User: How does this nanobody sit on its target, an acylphosphatase from Planctomycetota?

Target: MTPTNAELIFHGRVQGVGFRATARDHARGVGLRGWVRNEADGTVRLVAQGPSEAVDCLRGLLESSFGAKITLVEQQTAFPVEEFSGFRILRG

Starting design: EVQLVESGGGVVQPGGSLRLSCVASRISVRLIATAWYRQTPGNQRDWLATILPSGSTAYADSVKGRFTVSRDNAKNTVYLQMNSLRPEDTALYYCRDFINEYWGQGTLVTVSS

In silico complex, binder last:
């Protein structure tokens, strides 16, 4: 199967609450590559490479972990620009 | 060889419940992410739920609140408890290793009045 690149932007009380560390751990647990980063506007940006169901699972894991702290998730499919070797936290 | 065997499917009325089982051999369910999918004719398999080695779970929106995934490590078995079943839940249900693509044979669930 062709890997899917996805970009997710999480809105809400998502910075300073352990979000990036949790996202990295869940992403690794479902076999996704990519990264997660805090953005200057208060959002968290996540880029994931892997099967679309793994991305759906990751989103579900984060929604379960943070509940109402997440107020909106924007998601789009992106063409691959780079192959990632793991999943890591980037400094914004 | 690694095998995942689904069971527990059958015919139920709307609003009913079923529990599906996924028994693994030659791989330990405590060490893998195990996922449930379903498929209707002419469509792709839809992801439903996953349980990670940590015990963390996630669900697709279509089944959240009605389906529960759980694991019994001693029996090397993952379960899918399906409640409040609807006709649209009629499908062939599969379990698999989420990362390493070991599929089961599938078990048929029919919800019909």
């Amino acid at each position: 199967m062709t890997p899917t690149n996805a970009e997710l932007i999480f809105h809400g009380r998502v910075q300073g609450v352990g979000f990036r560390a949790t996202a990295r751990d869940h992403a690794r647990g479902v076999g996704l590559r990519g990264w997660v980063r805090n953005e200057a506007d208060g959002t968290v940006r996540l880029v994931a490479q892997g099967p679309s169901e793994a991305v759906d699972c990751l989103r579900g894991l984060l929604e379960s972990s943070f509940g109402a702290k997440i107020t909106l998730v924007e998601q789009q499919t992106a063409f691959p620009v780079e192959e990632f070797s793991g999943f890591r936290i980037l400094r914004g | 060889e690694v095998q995942l065997v689904e069971s527990g499917g059958g015919v139920v009325q709307p609003g009913g419940s079923l529990r599906l089982s996924c028994v693994a051999s030659r791989i330990s369910v405590r060490l893998i992410a195990t996922a449930w999918y379903r498929q209707t004719p002419g469509n792709q398999r839809d992801w439903l739920a996953t349980i990670l080695p940590s015990g963390s779970t996630a669900y697709a929106d279509s089944v959240k609140g009605r389906f529960t995934v759980s694991r019994d490590n001693a029996k090397n078995t993952v379960y899918l408890q399906m409640n409040s079943l609807r006709p649209e839940d009629t499908a062939l249900y599969y379990c698999r290793d989420f990362i390493n693509e070991y599929w089961g044979q599938g078990t048929l669930v029919t919800v019909s009045s």

Advisor: The structures and binding outcomes here are all computed, not measured. Numbering runs sequentially along each chain, without an antibody scheme.

The binder covers a largely helical patch. In its framework, Tyr37 hydrogen-bonds to target Glu53, and Trp47 lies against target Glu53, Asp56 and Cys57. From CDR2, Thr50, Leu52 and Ala58 cover the surface around target Cys57 and Leu61. From CDR3, Phe98 and Ile99 meet at target Val30.

User: Binder Phe98 rests against target Val30, Glu53, Ala54 and Cys57. What would you expect from Phe98Tyr?

Advisor: Expect much weaker binding, with no reliable pose predicted. The replacement adds only a hydroxyl, so the site probably lacks either room or a hydrogen-bond partner at the ring's tip.

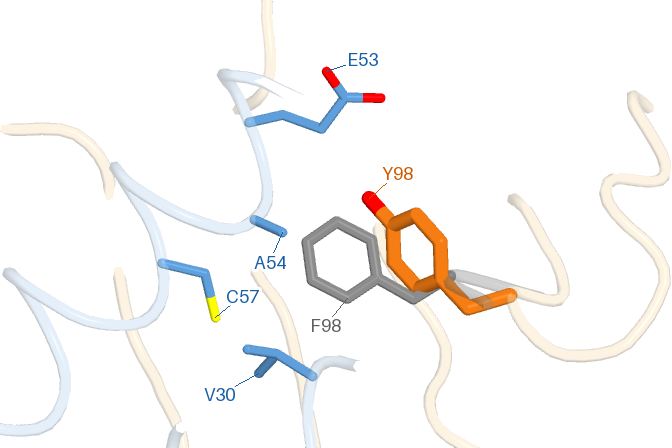
Phe98Tyr near target Val30, Glu53, Ala54 and Cys57, with the old side chain gray, the new one orange and target residues blue. These views use one predicted model apiece and draw its polar contacts as dashes; only those that persist from model to model count as bonds in the text.

User: Binder Ile99 contacts target Val30 and Gly31. Does Ile99Asp strengthen the hold?

Advisor: No, predicted binding gets far weaker, and the binder finds no convincing placement. Aspartate likely pays to shed water against a nonpolar spot that cannot balance its charge.

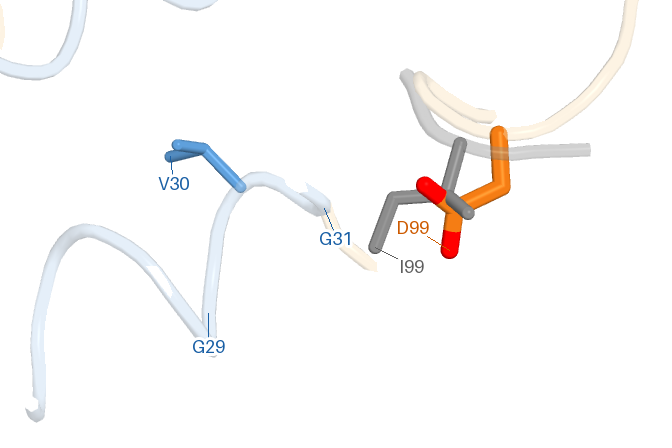
Ile99Asp beside target Gly29, Val30 and Gly31.

User: Binder Ala58 sits against target Cys57, Gly60 and Leu61, while binder Arg96 grazes target Glu53. Is the binder worse after Ala58Tyr and Arg96Tyr?

Advisor: Yes, it is predicted to bind far worse, without a dependable pose. Alanine can approach a helix closely where glycine leaves the surface open, and tyrosine may be too large for that, though either replacement could be responsible.

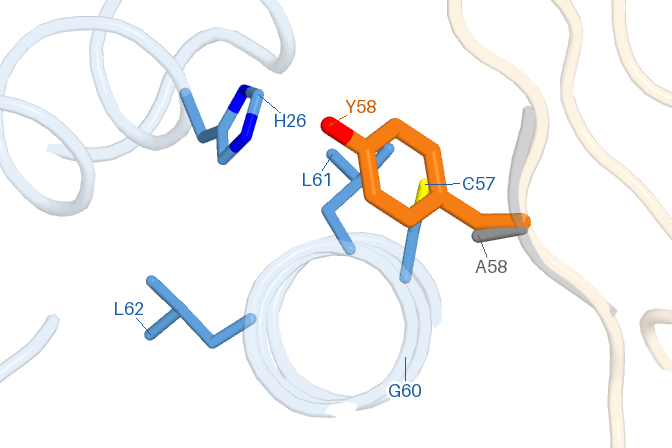
Ala58Tyr among target Cys57, Gly60 and Leu61.

User: Binder Ser54 has no lasting target contact, and binder Thr57 brushes target Leu61 and Ser64. Do Ser54Asp and Thr57Ile hurt binding?

Advisor: No, they are predicted to help, and both carry forward in the best design so far. Binder Asp54 lightly touches target His26, while Ile57 brushes only target Leu61. A carboxylate may suit the histidine, and isoleucine the leucine, but the contacts are faint and neither replacement can be credited alone.

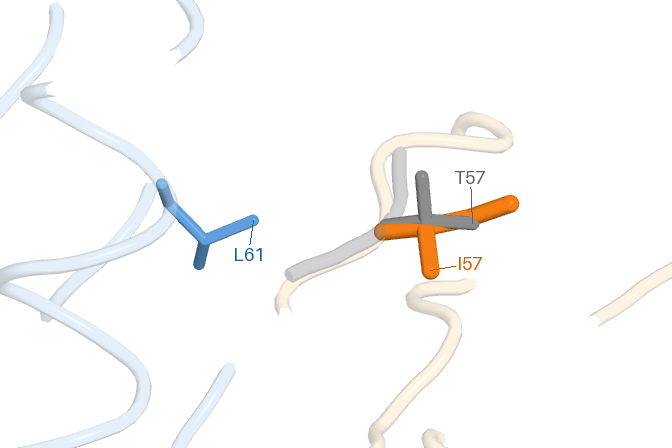
Thr57Ile next to target Leu61.

User: Binder Ile57 now skims target Leu61, and Ala58 still meets target Cys57, Gly60 and Leu61. How do Ile57Val and Ala58His alter recognition?

Advisor: Predicted recognition worsens, so neither is kept. The binder adopts a different pose, with His58 against target Asp56 and Cys57 and Val57 making no consistent contact. The larger histidine plausibly forces the shift.

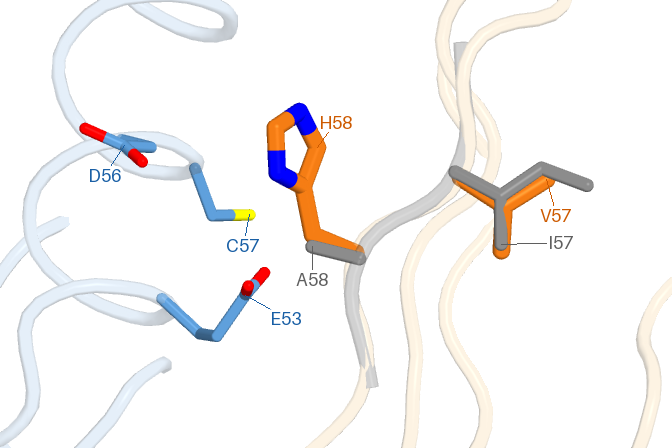
Ala58His and Ile57Val with target Glu53, Asp56 and Cys57.

User: Binder Asp54 just reaches target His26, and binder Arg96 now has no stable contact. What would you expect from Asp54Leu with Arg96Ser?

Advisor: Expect far weaker binding than for the best design so far. No trustworthy pose emerges, and the sparse original contacts do not explain so large a loss.

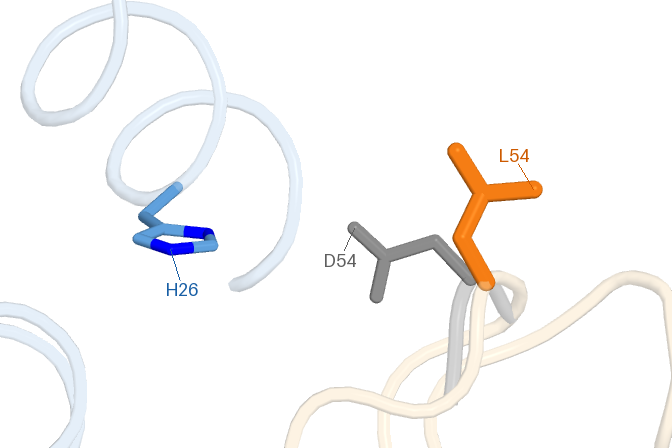
Asp54Leu near target His26.

User: Binder Leu52 lies against target Val30 and Leu61, with Asp54 grazing target His26. Do Leu52Ile and Asp54Asn strengthen the hold?

Advisor: No, modelled binding gets much weaker, and the placement is uncertain. Both replacements look conservative, but one moves a branch next to the backbone and the other removes a charge. Either could matter.

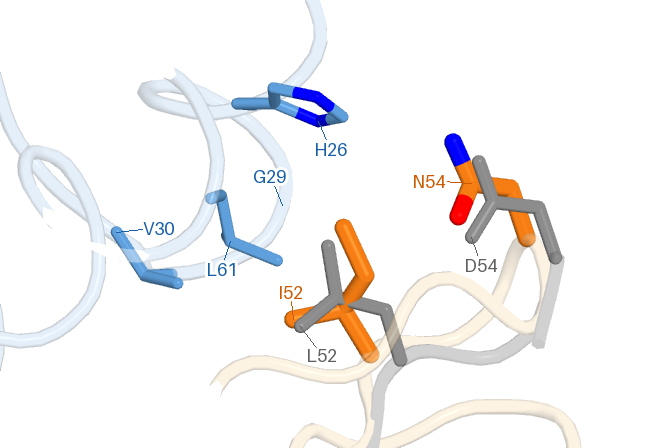
Leu52Ile and Asp54Asn with target His26, Gly29, Val30 and Leu61.

User: Binder Leu52 touches target Val30 and Leu61, and Ile57 brushes that same leucine. Is the binder worse after Leu52His and Ile57Met?

Advisor: Yes, it is predicted to bind far worse, with no settled pose. A polar histidine ring may fit poorly between two aliphatic target residues, although the methionine could contribute.

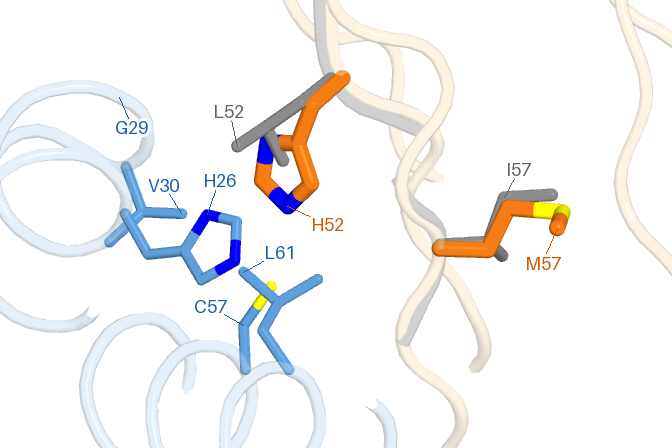
Leu52His and Ile57Met near target His26, Val30 and Leu61.

User: Binder Asp54 skims target His26, and Ile99 covers target Val30 and Gly31. Do Asp54Thr and Ile99Leu hurt binding?

Advisor: No, predicted binding is essentially unchanged, and the best design so far stands. Binder Thr54 makes no lasting contact, Leu99 keeps only target Val30, and binder Leu52 loses its contact with that valine. This suggests that neither the charge at binder position 54 nor the contact with target Gly31 is indispensable.

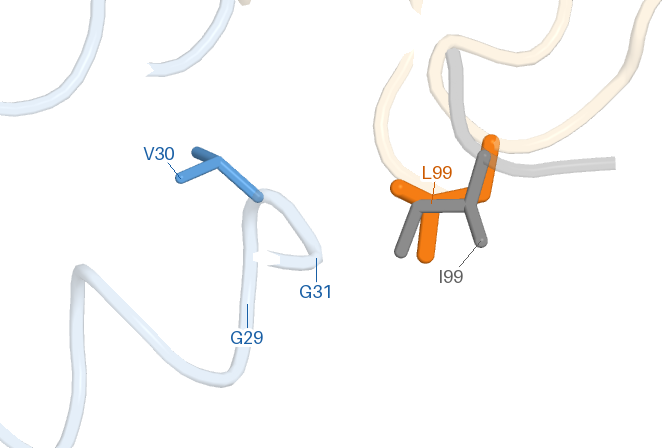
Ile99Leu beside target Gly29, Val30 and Gly31.

User: Binder Leu52 meets target Val30 and Leu61, whereas binder Arg96 has no regular partner. How do Leu52Tyr and Arg96Ser alter recognition?

Advisor: Predicted recognition worsens sharply, leaving no credible pose. Tyrosine may crowd the site. However, Arg96Ser has now appeared in two large losses, so an indirect role for the arginine, perhaps supporting CDR3, is also possible.

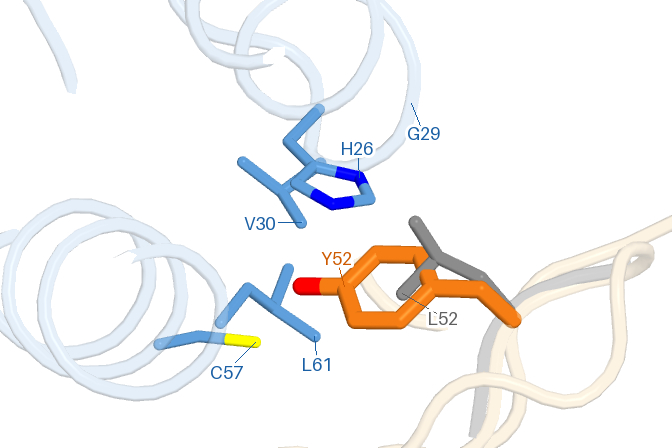
Leu52Tyr among target Gly29, Val30, Cys57 and Leu61.

User: Binder Ala58 nestles against target Cys57, Gly60 and Leu61. What would you expect from Ala58Ile alone?

Advisor: Expect much weaker binding, with no well-defined complex. This trial isolates the position, and since isoleucine is also nonpolar, bulk is the likely problem. That agrees with the losses involving tyrosine and histidine here.

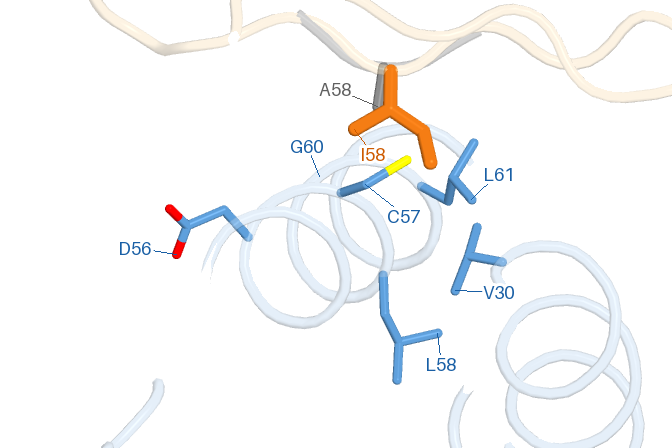
Ala58Ile near target Asp56, Cys57, Gly60 and Leu61.

User: Binder Phe98 spans target Val30, Glu53, Ala54 and Cys57. Does Phe98Val strengthen the hold?

Advisor: No, computed binding gets far weaker, and no pose is reliable. Valine is probably too short to bridge those residues. Taken with the tyrosine trial, this suggests a site closely matched to a plain phenyl ring.

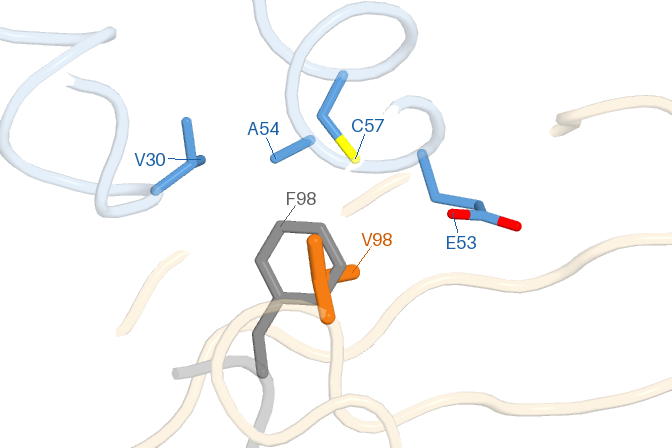
Phe98Val with target Val30, Glu53, Ala54 and Cys57.

User: Is the binder worse after Leu52Phe alone, replacing the leucine that rests on target Val30 and Leu61?

Advisor: Yes, it is predicted to bind far worse and cannot be placed with confidence. Phenylalanine preserves the hydrophobic character, so its broad, rigid ring likely does not fit.

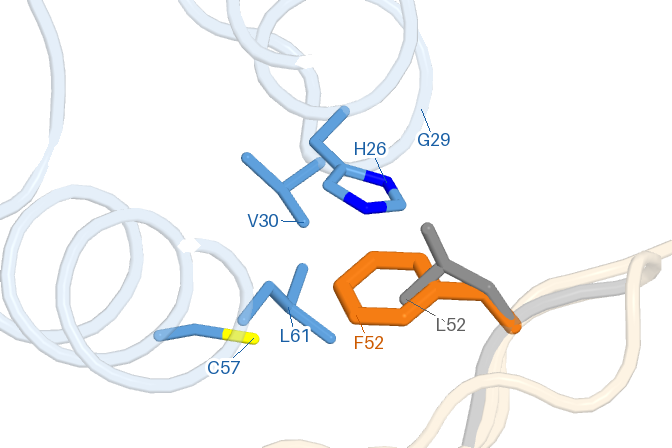
Leu52Phe near target His26, Val30, Cys57 and Leu61.

User: Binder Leu52 contacts target Val30 and Leu61, and Ile99 contacts target Val30 and Gly31. Do Leu52Ser and Ile99Leu hurt binding?

Advisor: Yes, they badly hurt predicted binding, and no clear pose remains. Ile99Leu is tolerated in an earlier pairing, which points toward the serine, probably too small and polar to cover target Leu61.

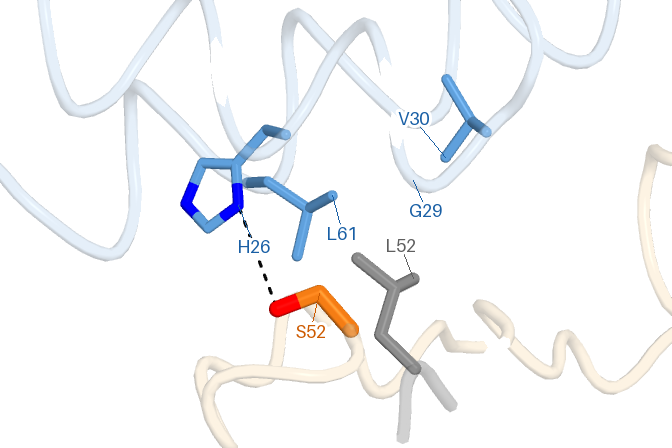
Leu52Ser with target His26, Gly29, Val30 and Leu61.

User: Binder Asp54 and Ser56 both graze target His26, and Ser56 also brushes target Leu61. How do Asp54Val and Ser56Gln alter recognition?

Advisor: Modelled recognition worsens. Binder Gln56 gains a hydrogen bond to target His26, but Val54 has no persistent contact. Elsewhere, binder Leu52 loses target Val30 and Ile99 loses target Gly31. A hydrogen bond at the rim competes with water and may not repay the other changes.

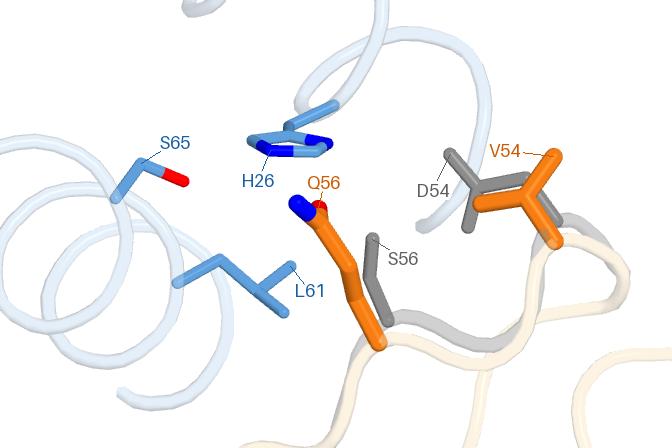
Ser56Gln and Asp54Val near target His26, Leu61 and Ser65.

User: Binder Ala33, in CDR1, lightly touches target Gly29, while Ile99 lies on target Val30 and Gly31. What would you expect from Ala33Pro with Ile99Leu?

Advisor: Expect stronger binding, and both replacements join the best design so far. Binder Pro33 still only skims target Gly29, and Leu99 contacts just target Val30, so added contacts do not explain the gain. Proline might steady the backbone, but this trial does not separate its effect from the leucine's.

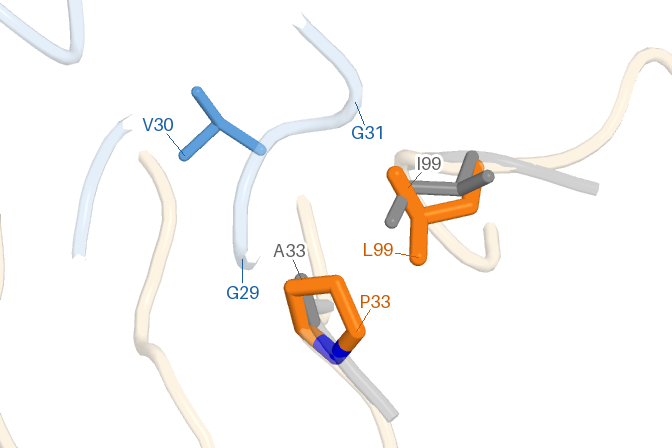
Ile99Leu and Ala33Pro beside target Gly29, Val30 and Gly31.

User: Binder Leu52 and Leu99 share target Val30, and Leu52 also meets target Leu61. Do Leu52Phe and Leu99Phe strengthen the hold?

Advisor: No, predicted binding gets much weaker, without a convincing pose. Leu52Phe causes a large loss by itself in an earlier trial, so this says little about phenylalanine at binder position 99.

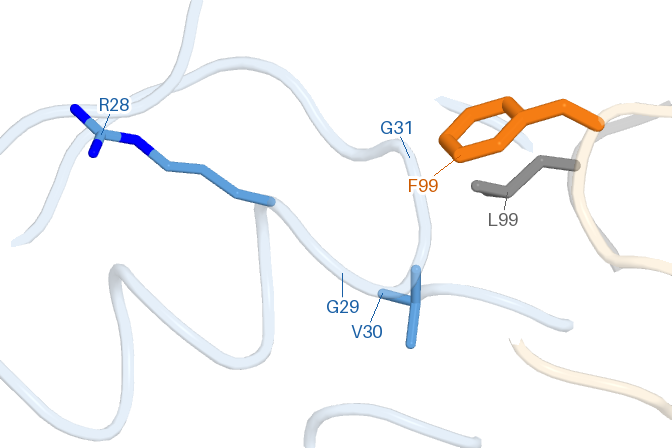
Leu99Phe near target Arg28, Gly29, Val30 and Gly31.

User: Binder Leu52 still rests on target Val30 and Leu61. Is the binder worse after Leu52Val than the best design so far?

Advisor: No, it is predicted to bind better, and the replacement is kept. Binder Val52 retains target Leu61 and gives up target Val30. A compact nonpolar side chain may let the surrounding interface settle more closely. Isoleucine's extra carbon might prevent that, though its trial also changes binder Asp54 and lacks Pro33 and Leu99.

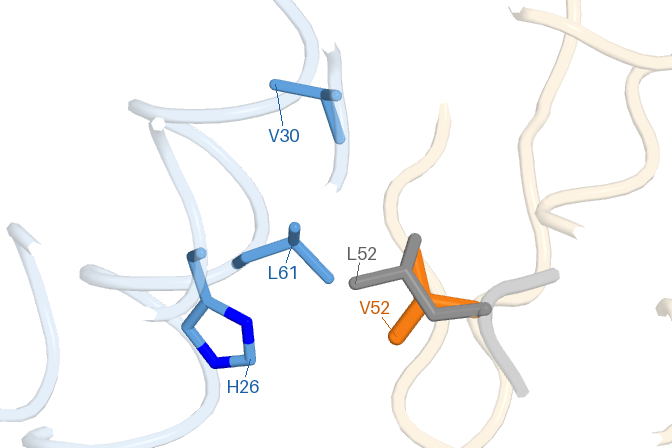
Leu52Val with target His26, Val30 and Leu61.

User: Which design is best overall?

Advisor: The one carrying Ala33Pro, Leu52Val, Ser54Asp, Thr57Ile and Ile99Leu. It is predicted to bind far better than the start, with a confidently modelled interface.

Final design: EVQLVESGGGVVQPGGSLRLSCVASRISVRLIPTAWYRQTPGNQRDWLATIVPDGSIAYADSVKGRFTVSRDNAKNTVYLQMNSLRPEDTALYYCRDFLNEYWGQGTLVTVSS

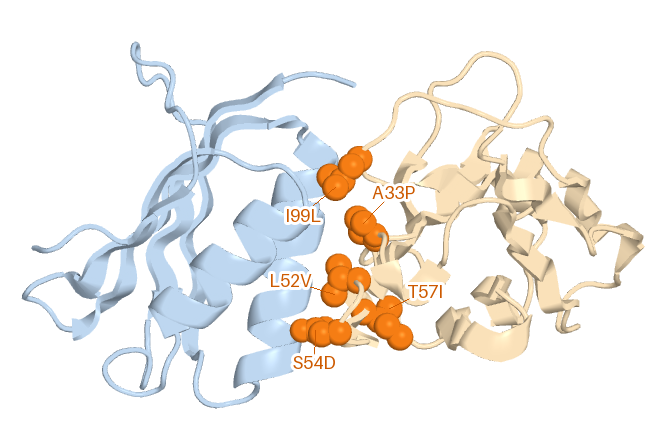
The whole final complex, with the target pale blue, the binder pale orange and side chains that differ from the start as orange spheres.

User: What does this target want from a binder?

Advisor: The predictions favor a close, mostly nonpolar fit over target Val30, Cys57 and Leu61. On the binder, that means phenylalanine at 98, a side chain as small as alanine at 58, a compact hydrophobic one such as valine at 52, and leucine or isoleucine at 99. Binder Tyr37 supplies the hydrogen bond to target Glu53, and Trp47 and Thr50 add packing, though no trial varies these three. Binder Pro33, Asp54 and Ile57 are favored at the edges, each only as part of a pair.

The predictions argue against bulk at binder position 58, aromatic rings or probably serine at 52, aspartate at 99, and either shrinking Phe98 or adding a hydroxyl to it. Binder Arg96 is safest left alone, since every pair that replaces it fares far worse.